The target is a peptidase S26 domain-containing protein from Fusobacterium, or possibly one domain of it. The binding site lies mostly on strands and nearby loops, and mixes hydrophobic side chains with polar and charged ones. The binder is an antibody Fv. All structures and binding outcomes here are computed, not measured.

Target sequence: MKRRDMRKKYVWFLFLILVIGTLQYKSRDYTINITRSLPLGIYHLEEASDIQLGDIVQFQLEKEKMDFLYDREYLPRIADTLLKIVAADSTNSEKIRIQNNSIFPILYIGNHNWGPILPADSKNRVVPQISLEEMKPKEGEYLLLSPVARSFDGRYWGSISKEKILKKATPILIF

Starting design: VH: DVQLQESGPSLVKPSQTLSLTCSVTGDSITSRSWSWIRKFPGNRLEYMGYVDESGKAYYNPSLKSRISITRDTSKNQYYLDLNSVTTEDTATYYCANRYLHYWGQGTLVTVSA VL: DIVLTQSPATLSVTPGNSVSLSCRASQSVIALVHWYQQKSHESPRLLIKAFGIEMSGIPSRFSGSGSGTDFTLSINSVETEDFGMYFCQQNVNFHYTFGGGTKLEIK

Co-folded model of the target and the binder:
Amino acid sequence: MKRRDMRKKYVWFLFLILVIGTLQYKSRDYTINITRSLPLGIYHLEEASDIQLGDIVQFQLEKEKMDFLYDREYLPRIADTLLKIVAADSTNSEKIRIQNNSIFPILYIGNHNWGPILPADSKNRVVPQISLEEMKPKEGEYLLLSPVARSFDGRYWGSISKEKILKKATPILIF
Amino acid sequence: DVQLQESGPSLVKPSQTLSLTCSVTGDSITSRSWSWIRKFPGNRLEYMGYVDESGKAYYNPSLKSRISITRDTSKNQYYLDLNSVTTEDTATYYCANRYLHYWGQGTLVTVSA
Amino acid sequence: DIVLTQSPATLSVTPGNSVSLSCRASQSVIALVHWYQQKSHESPRLLIKAFGIEMSGIPSRFSGSGSGTDFTLSINSVETEDFGMYFCQQNVNFHYTFGGGTKLEIK
Repeated sequence: MKRRDMRKKYVWFLFLILVIGTLQYKSRDYTINITRSLPLGIYHLEEASDIQLGDIVQFQLEKEKMDFLYDREYLPRIADTLLKIVAADSTNSEKIRIQNNSIFPILYIGNHNWGPILPADSKNRVVPQISLEEMKPKEGEYLLLSPVARSFDGRYWGSISKEKILKKATPILIF
Repeated sequence: DVQLQESGPSLVKPSQTLSLTCSVTGDSITSRSWSWIRKFPGNRLEYMGYVDESGKAYYNPSLKSRISITRDTSKNQYYLDLNSVTTEDTATYYCANRYLHYWGQGTLVTVSA
Repeated sequence: DIVLTQSPATLSVTPGNSVSLSCRASQSVIALVHWYQQKSHESPRLLIKAFGIEMSGIPSRFSGSGSGTDFTLSINSVETEDFGMYFCQQNVNFHYTFGGGTKLEIK
């Protein structure tokens, strides 16, 4: 009886390990967006082998830039990746322009208004400023943006190389 | 250079299963999610479902009891099975990737007694 | 479910004139609306991706705009090759849904 109880406990422990392992395996195809630069929700992840304009991508920046995001609290420390939209690549880089007839410069790509380029964040701390040339992606690079006005994105860190992109994301449940 | 081609019967009798094949060239079937879409007479489009990179399928709730989407990685093909068809299932059926960038030519399937 | 309502159902236009096609969502989809063209006996062709992003190789006379619930496909100076069906589409909340389409035809 008591040795049977120990076997039953051992069987439940193995079952729990299997359940946790199964959940971890299935969760690799999904991520939760907890920042407001894109809709909060669950996103499906797939391989980034054919990245096109308008795709939502999961990526990482260099350690120094990631540390800046964490220190400024632009990204919570539990998040190790970002989600942004592929707004430009080499095929439309010439359509990137800055319109200066507003209180702040306005970023356009073709006919689309991507919002202002701000000098400071919501806590009045100075944010990095870059040239238009640093925004313009070369072959194998992408300008990653969000439509949210205070999004800290490629308008401040420039285009990034394809190698930094981990996955493509598609929203499947928006909160 | 991704290309998709639908194949299967052009005529199916009511109550039978409609079975279609999509042959994919220019990419591995396991590198993307792949979908089926249909266009009814009168130009209404309906997204039917998709199979993801792991082989798991996701279906339009309106079809969930009748639809199956599967794949064969050795043939680089994926399949649509729609059970218990009626004349209301008459449509042009398209295969495409999940995000609808690449489309097959479409195949007209008529459900008629 | 998010319903996409396209208007008008049919739009007659003389080549050379400009037109706008409307797509309205039953709830906000932010800017996650895509536009497809389907000519007679052809497969649908993606013209405009989410956020108004124009696909490579699409004529510059096509443009997409809008956000929230109201979206517009504009065709500046319609050409004879542009006649056919136009569909809007969204892919959020576990559902890929299409609008009912707008038929663009010669006046």

Antibody residues carry H: for the heavy chain or L: for the light chain, and target residues have no prefix. Numbering is sequential along each chain and follows no antibody scheme. Initially, the light chain rests against P39, L53, I85, W114, P171 and I172, while H:R32 forms a salt bridge with D50. Each round mutates the incumbent, the best design so far.

Round 1 changes L to F at position L:32, in CDR-L1. With this mutation, the antibody is predicted to bind more tightly. Leucine touches P171, and phenylalanine keeps that contact while also reaching I56. The larger ring probably covers more hydrophobic surface, and the variant becomes the incumbent.

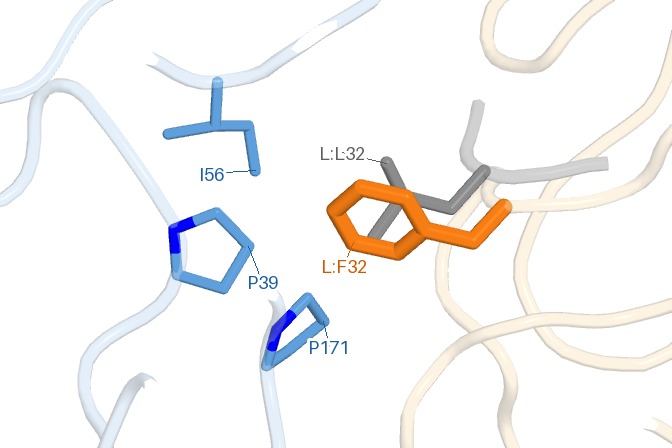
L to F at position L:32, with the old side chain gray, the new one orange, and target residues P39, I56 and P171 blue. Here and below, any dashes link polar atoms that lie close in one sampled model; the text follows the consensus of the predictions, so the two can differ.

Round 2 changes Y to F at position H:99, in CDR-H3. This is expected to leave the antibody binding less tightly. Tyrosine lies against Q52 and D55 and hydrogen-bonds to K168, whereas phenylalanine sits by E46 and T170 in a shifted pose. New contacts appear elsewhere, including a hydrogen bond from H:Y102 to Q52, but apparently cannot make up for the missing hydroxyl. The incumbent stays.

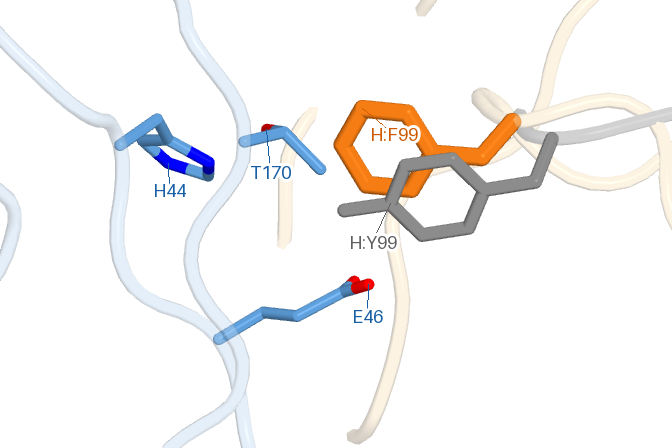
Y to F at position H:99, with the old binder overlaid on the new pose beside target residues H44, E46 and T170.

Round 3 changes V to L at position L:92, in CDR-L3. For predicted binding, this is highly beneficial. Valine only grazes P171 and I172, while leucine, one carbon longer, settles against I174. Elsewhere, H:Y50 gains a hydrogen bond to E46 and L:F32 meets I85, although L:F51 loses its backbone hydrogen bond to H112. The extra reach seems to help seat the whole interface, and the mutation is kept.

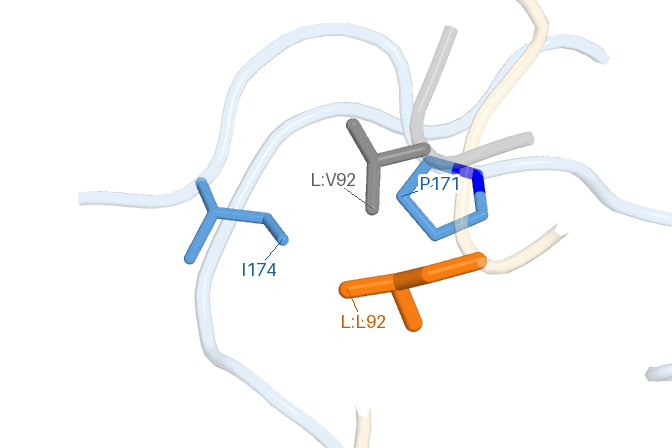
V to L at position L:92, with target residues P171 and I174.

Round 4 combines Y to G at position H:99 with H to R at position H:101, both in CDR-H3. In the modelled complex, the variant binds far less favorably than the incumbent. Glycine gives up tyrosine's packing and its hydrogen bonds to D55 and K168, arginine touches Q52 just as histidine does, and the pose moves. Losing the tyrosine is a plausible cause, but the two effects cannot be separated. Neither mutation is kept.

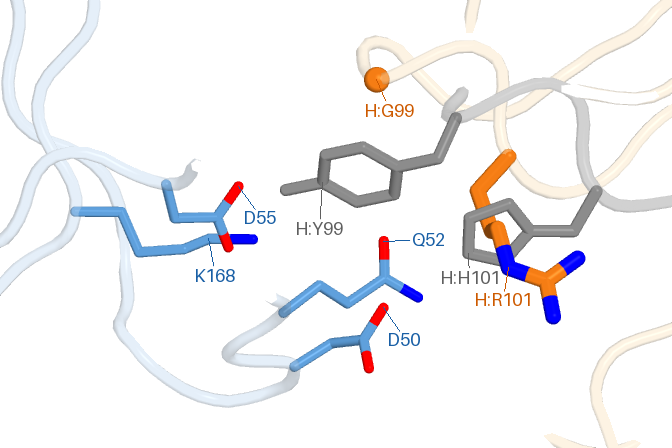
Y to G at position H:99 and H to R at position H:101, with target residues D50, Q52, D55 and K168.

Round 5 pairs E to A at position H:53, in CDR-H2, with Y to G at position H:99. The antibody's predicted grip loosens. Alanine removes a negative charge close to the acidic E46 and D50, but also a hydrogen bond to S49 and a salt bridge with K168. The pose shifts, and neither new residue keeps a steady contact. Both links to K168 vanish together, which may explain the result. The incumbent stands.

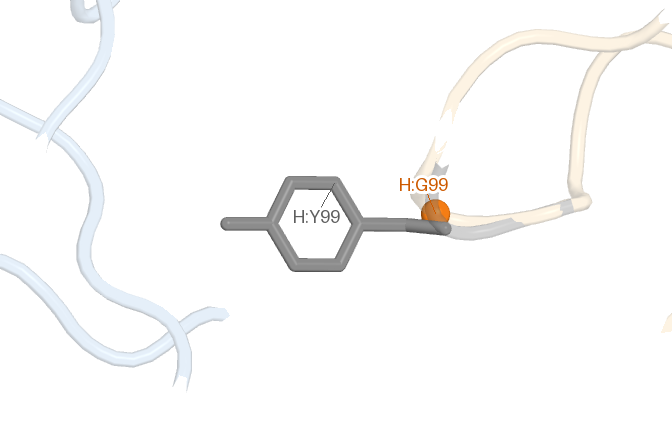
Y to G at position H:99, with the old binder overlaid on the new pose and no target residue near enough to draw.

Round 6 changes E to T at position L:54, in CDR-L2. With threonine in place, the antibody is predicted to bind about as before. Glutamate only brushes K95 and N111, and threonine has no consistent partner, suggesting that this position lies at the edge of the interface. The mutation is set aside.

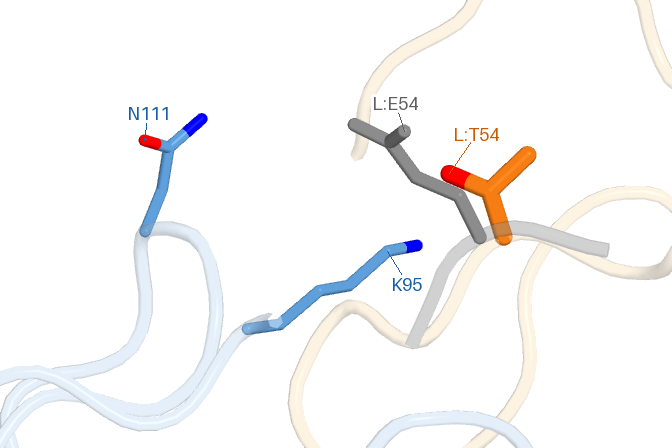
E to T at position L:54, with target residues K95 and N111.

Round 7 changes N to L at position L:93, in CDR-L3. This is expected to leave the antibody binding more tightly. Asparagine makes only glancing contact with T170 and P171, but leucine lies along P171, I172, L173 and I174. That stretch is nonpolar, so a hydrocarbon side chain likely suits it better than an amide. Meanwhile, H:Y50 replaces H:Y58 as a hydrogen-bond partner of H44. This variant is the new incumbent.

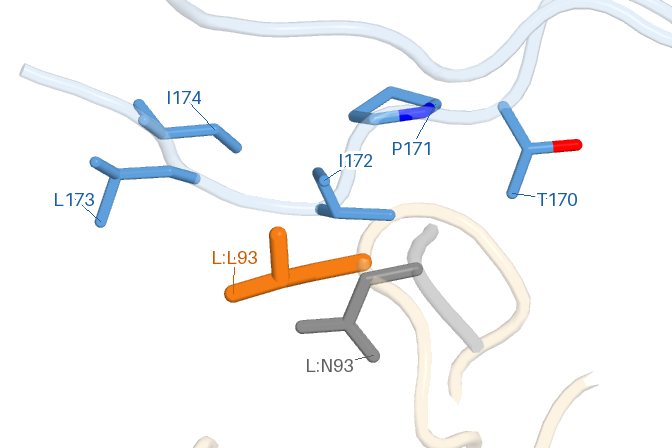
N to L at position L:93, with target residues T170 through I174.

Round 8 combines D to G at position H:52, in CDR-H2, with L to A at position L:92. For predicted binding, the pair is severely detrimental. Position H:52 hardly reaches E46 with either residue. Alanine at L:92 loses I174, and the neighboring L:L93 lets go of L173. The contacts point toward lost hydrophobic packing, though glycine could also make the heavy-chain loop floppier. Both mutations are dropped.

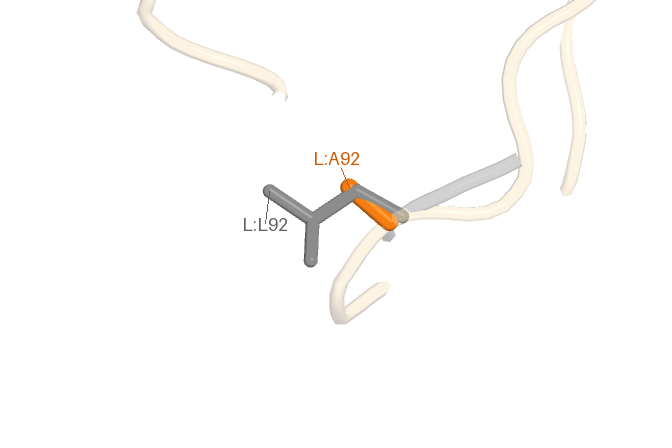
L to A at position L:92, with the old binder overlaid on the new pose and no target residue near enough to draw.

Round 9 changes Y to W at position H:50, in CDR-H2. In the modelled complex, this variant binds far less favorably than the incumbent. Tyrosine hydrogen-bonds to H44 and E46 and rests against the latter, while tryptophan merely skims E46. Packing is also lost between H:R32 and D50, H:Y58 and E46, and L:L93 and L173. The bulkier ring lacks the hydroxyl and probably fits this polar spot poorly. Tyrosine stays.

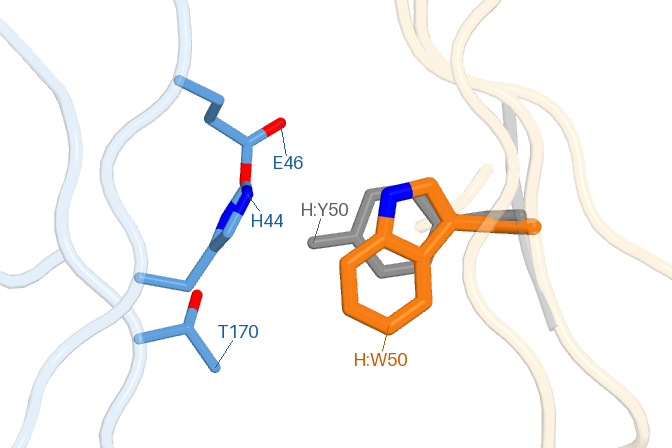
Y to W at position H:50, with target residues H44, E46 and T170.

Round 10 makes two CDR-H2 mutations, D to T at position H:52 and Y to L at position H:58. The predicted grip tightens. Threonine nestles against E46, which aspartate scarcely touches, perhaps because a neutral side chain approaches an acid more easily. Leucine keeps tyrosine's contact with H44 but not with E46. Nearby, H:Y50 trades its hydrogen bond to H44 for one to T170, and H:K56 comes to rest on D29. Neither mutation can be credited alone, and both enter the incumbent.

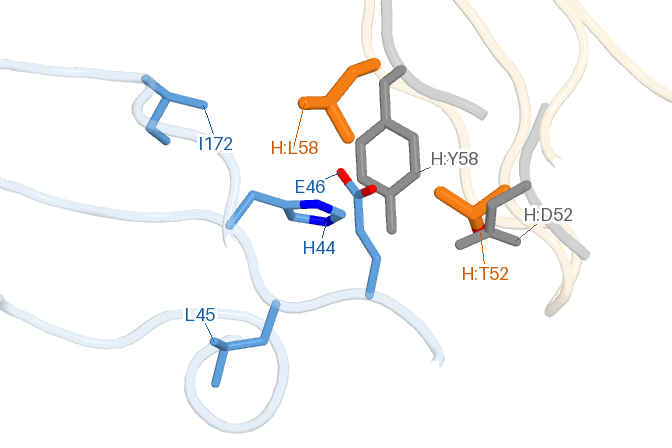
D to T at position H:52 and Y to L at position H:58, with target residues H44, L45, E46 and I172.

Round 11 changes E to A at position H:53, this time alone. Once alanine is in place, the antibody is predicted to bind much as before. Glutamate touches E47, hydrogen-bonds to S49 and pairs with K168, but also sits near the like-charged D50. Alanine only brushes E47 and S49, so lost attraction and relieved repulsion may roughly cancel. This hints that the glycine drives the loss in round 5, although the surrounding design differs. The incumbent is unchanged.

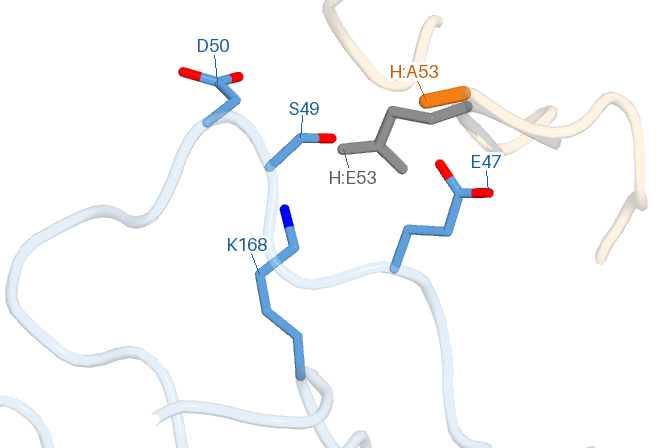
E to A at position H:53, with target residues E47, S49, D50 and K168.

Round 12 changes L to K at position L:92. This is expected to leave the antibody binding far less tightly. Lysine loses leucine's hold on I174 and only grazes P39 and P171, while L:K49 loses its hydrogen bond to the backbone of L53. Length alone is apparently not enough, since a charged tip is a poor match for this nonpolar patch. Leucine stays.

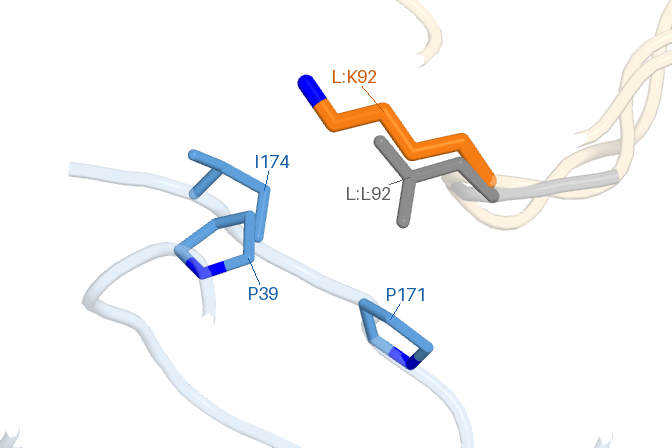
L to K at position L:92, with target residues P39, P171 and I174.

Round 13 changes K to S at position H:56, in CDR-H2. For predicted binding, this is roughly neutral. Lysine lies against D29 and forms a salt bridge with it, whereas serine has only a faint contact with H44. The contacts do not explain why losing the bridge costs so little. The incumbent keeps its lysine.

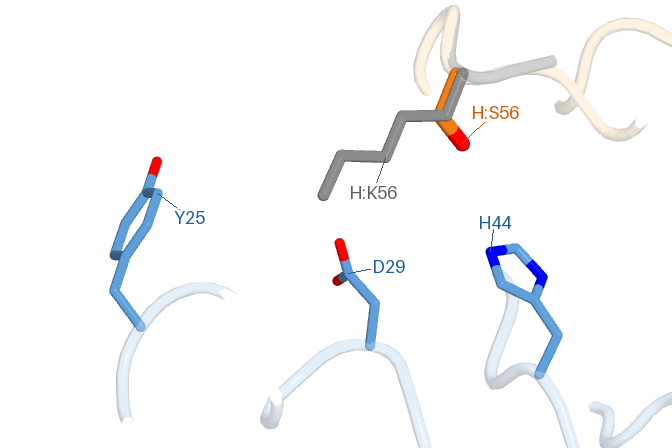
K to S at position H:56, with target residues Y25, D29 and H44.

Round 14 combines I to F at position L:53, in CDR-L2, with L to F at position L:93. In the modelled complex, the variant binds less favorably than the incumbent. L:F53 keeps the contact with the target's L53 and adds A87. L:F93 gains P39 but gives up I172 and L173, and L:L92 comes away from I174. The ring at L:93 may crowd its neighbor, though neither mutation is tested alone. Both are discarded.

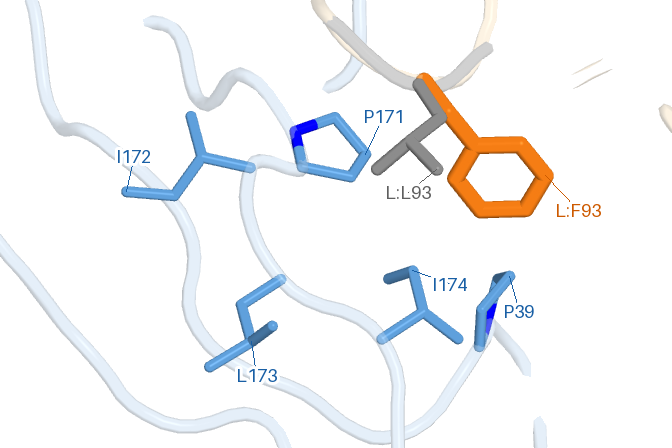
L to F at position L:93, with target residues P39 and P171 through I174.

The best design is therefore the incumbent from round 10. It carries L to F at position L:32, V to L at position L:92, N to L at position L:93, D to T at position H:52 and Y to L at position H:58. It is predicted to bind far better than the starting design, and its interface is modelled with confidence.

Final design: VH: DVQLQESGPSLVKPSQTLSLTCSVTGDSITSRSWSWIRKFPGNRLEYMGYVTESGKALYNPSLKSRISITRDTSKNQYYLDLNSVTTEDTATYYCANRYLHYWGQGTLVTVSA VL: DIVLTQSPATLSVTPGNSVSLSCRASQSVIAFVHWYQQKSHESPRLLIKAFGIEMSGIPSRFSGSGSGTDFTLSINSVETEDFGMYFCQQNLLFHYTFGGGTKLEIK

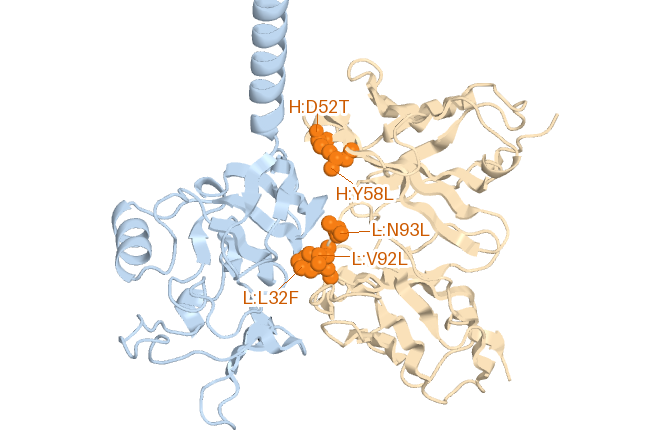
The final complex, with the target pale blue, the binder pale orange and the side chains that differ from the start as orange spheres.

Against this target, the predictions favor a light chain that covers the hydrophobic strands with well-fitted nonpolar side chains: leucine at L:92 against I174, leucine at L:93 along P171 through I174, and phenylalanine at L:32 against I56 and I85. On the heavy chain, they favor hydrogen-bonding tyrosines, with H:Y50 facing E46 and T170 and H:Y99 facing D55 and K168. Threonine at H:52 and leucine at H:58 are favored as a pair, beside E46 and H44.

The predictions argue against a short or charged residue at L:92, tryptophan at H:50, removing the hydroxyl or side chain at H:99, and phenylalanines at L:53 and L:93 together. Removing a single charge at H:53, H:56 or L:54 changes little, even where a salt bridge goes with it, so the computed results put hydrophobic fit and the two tyrosines first.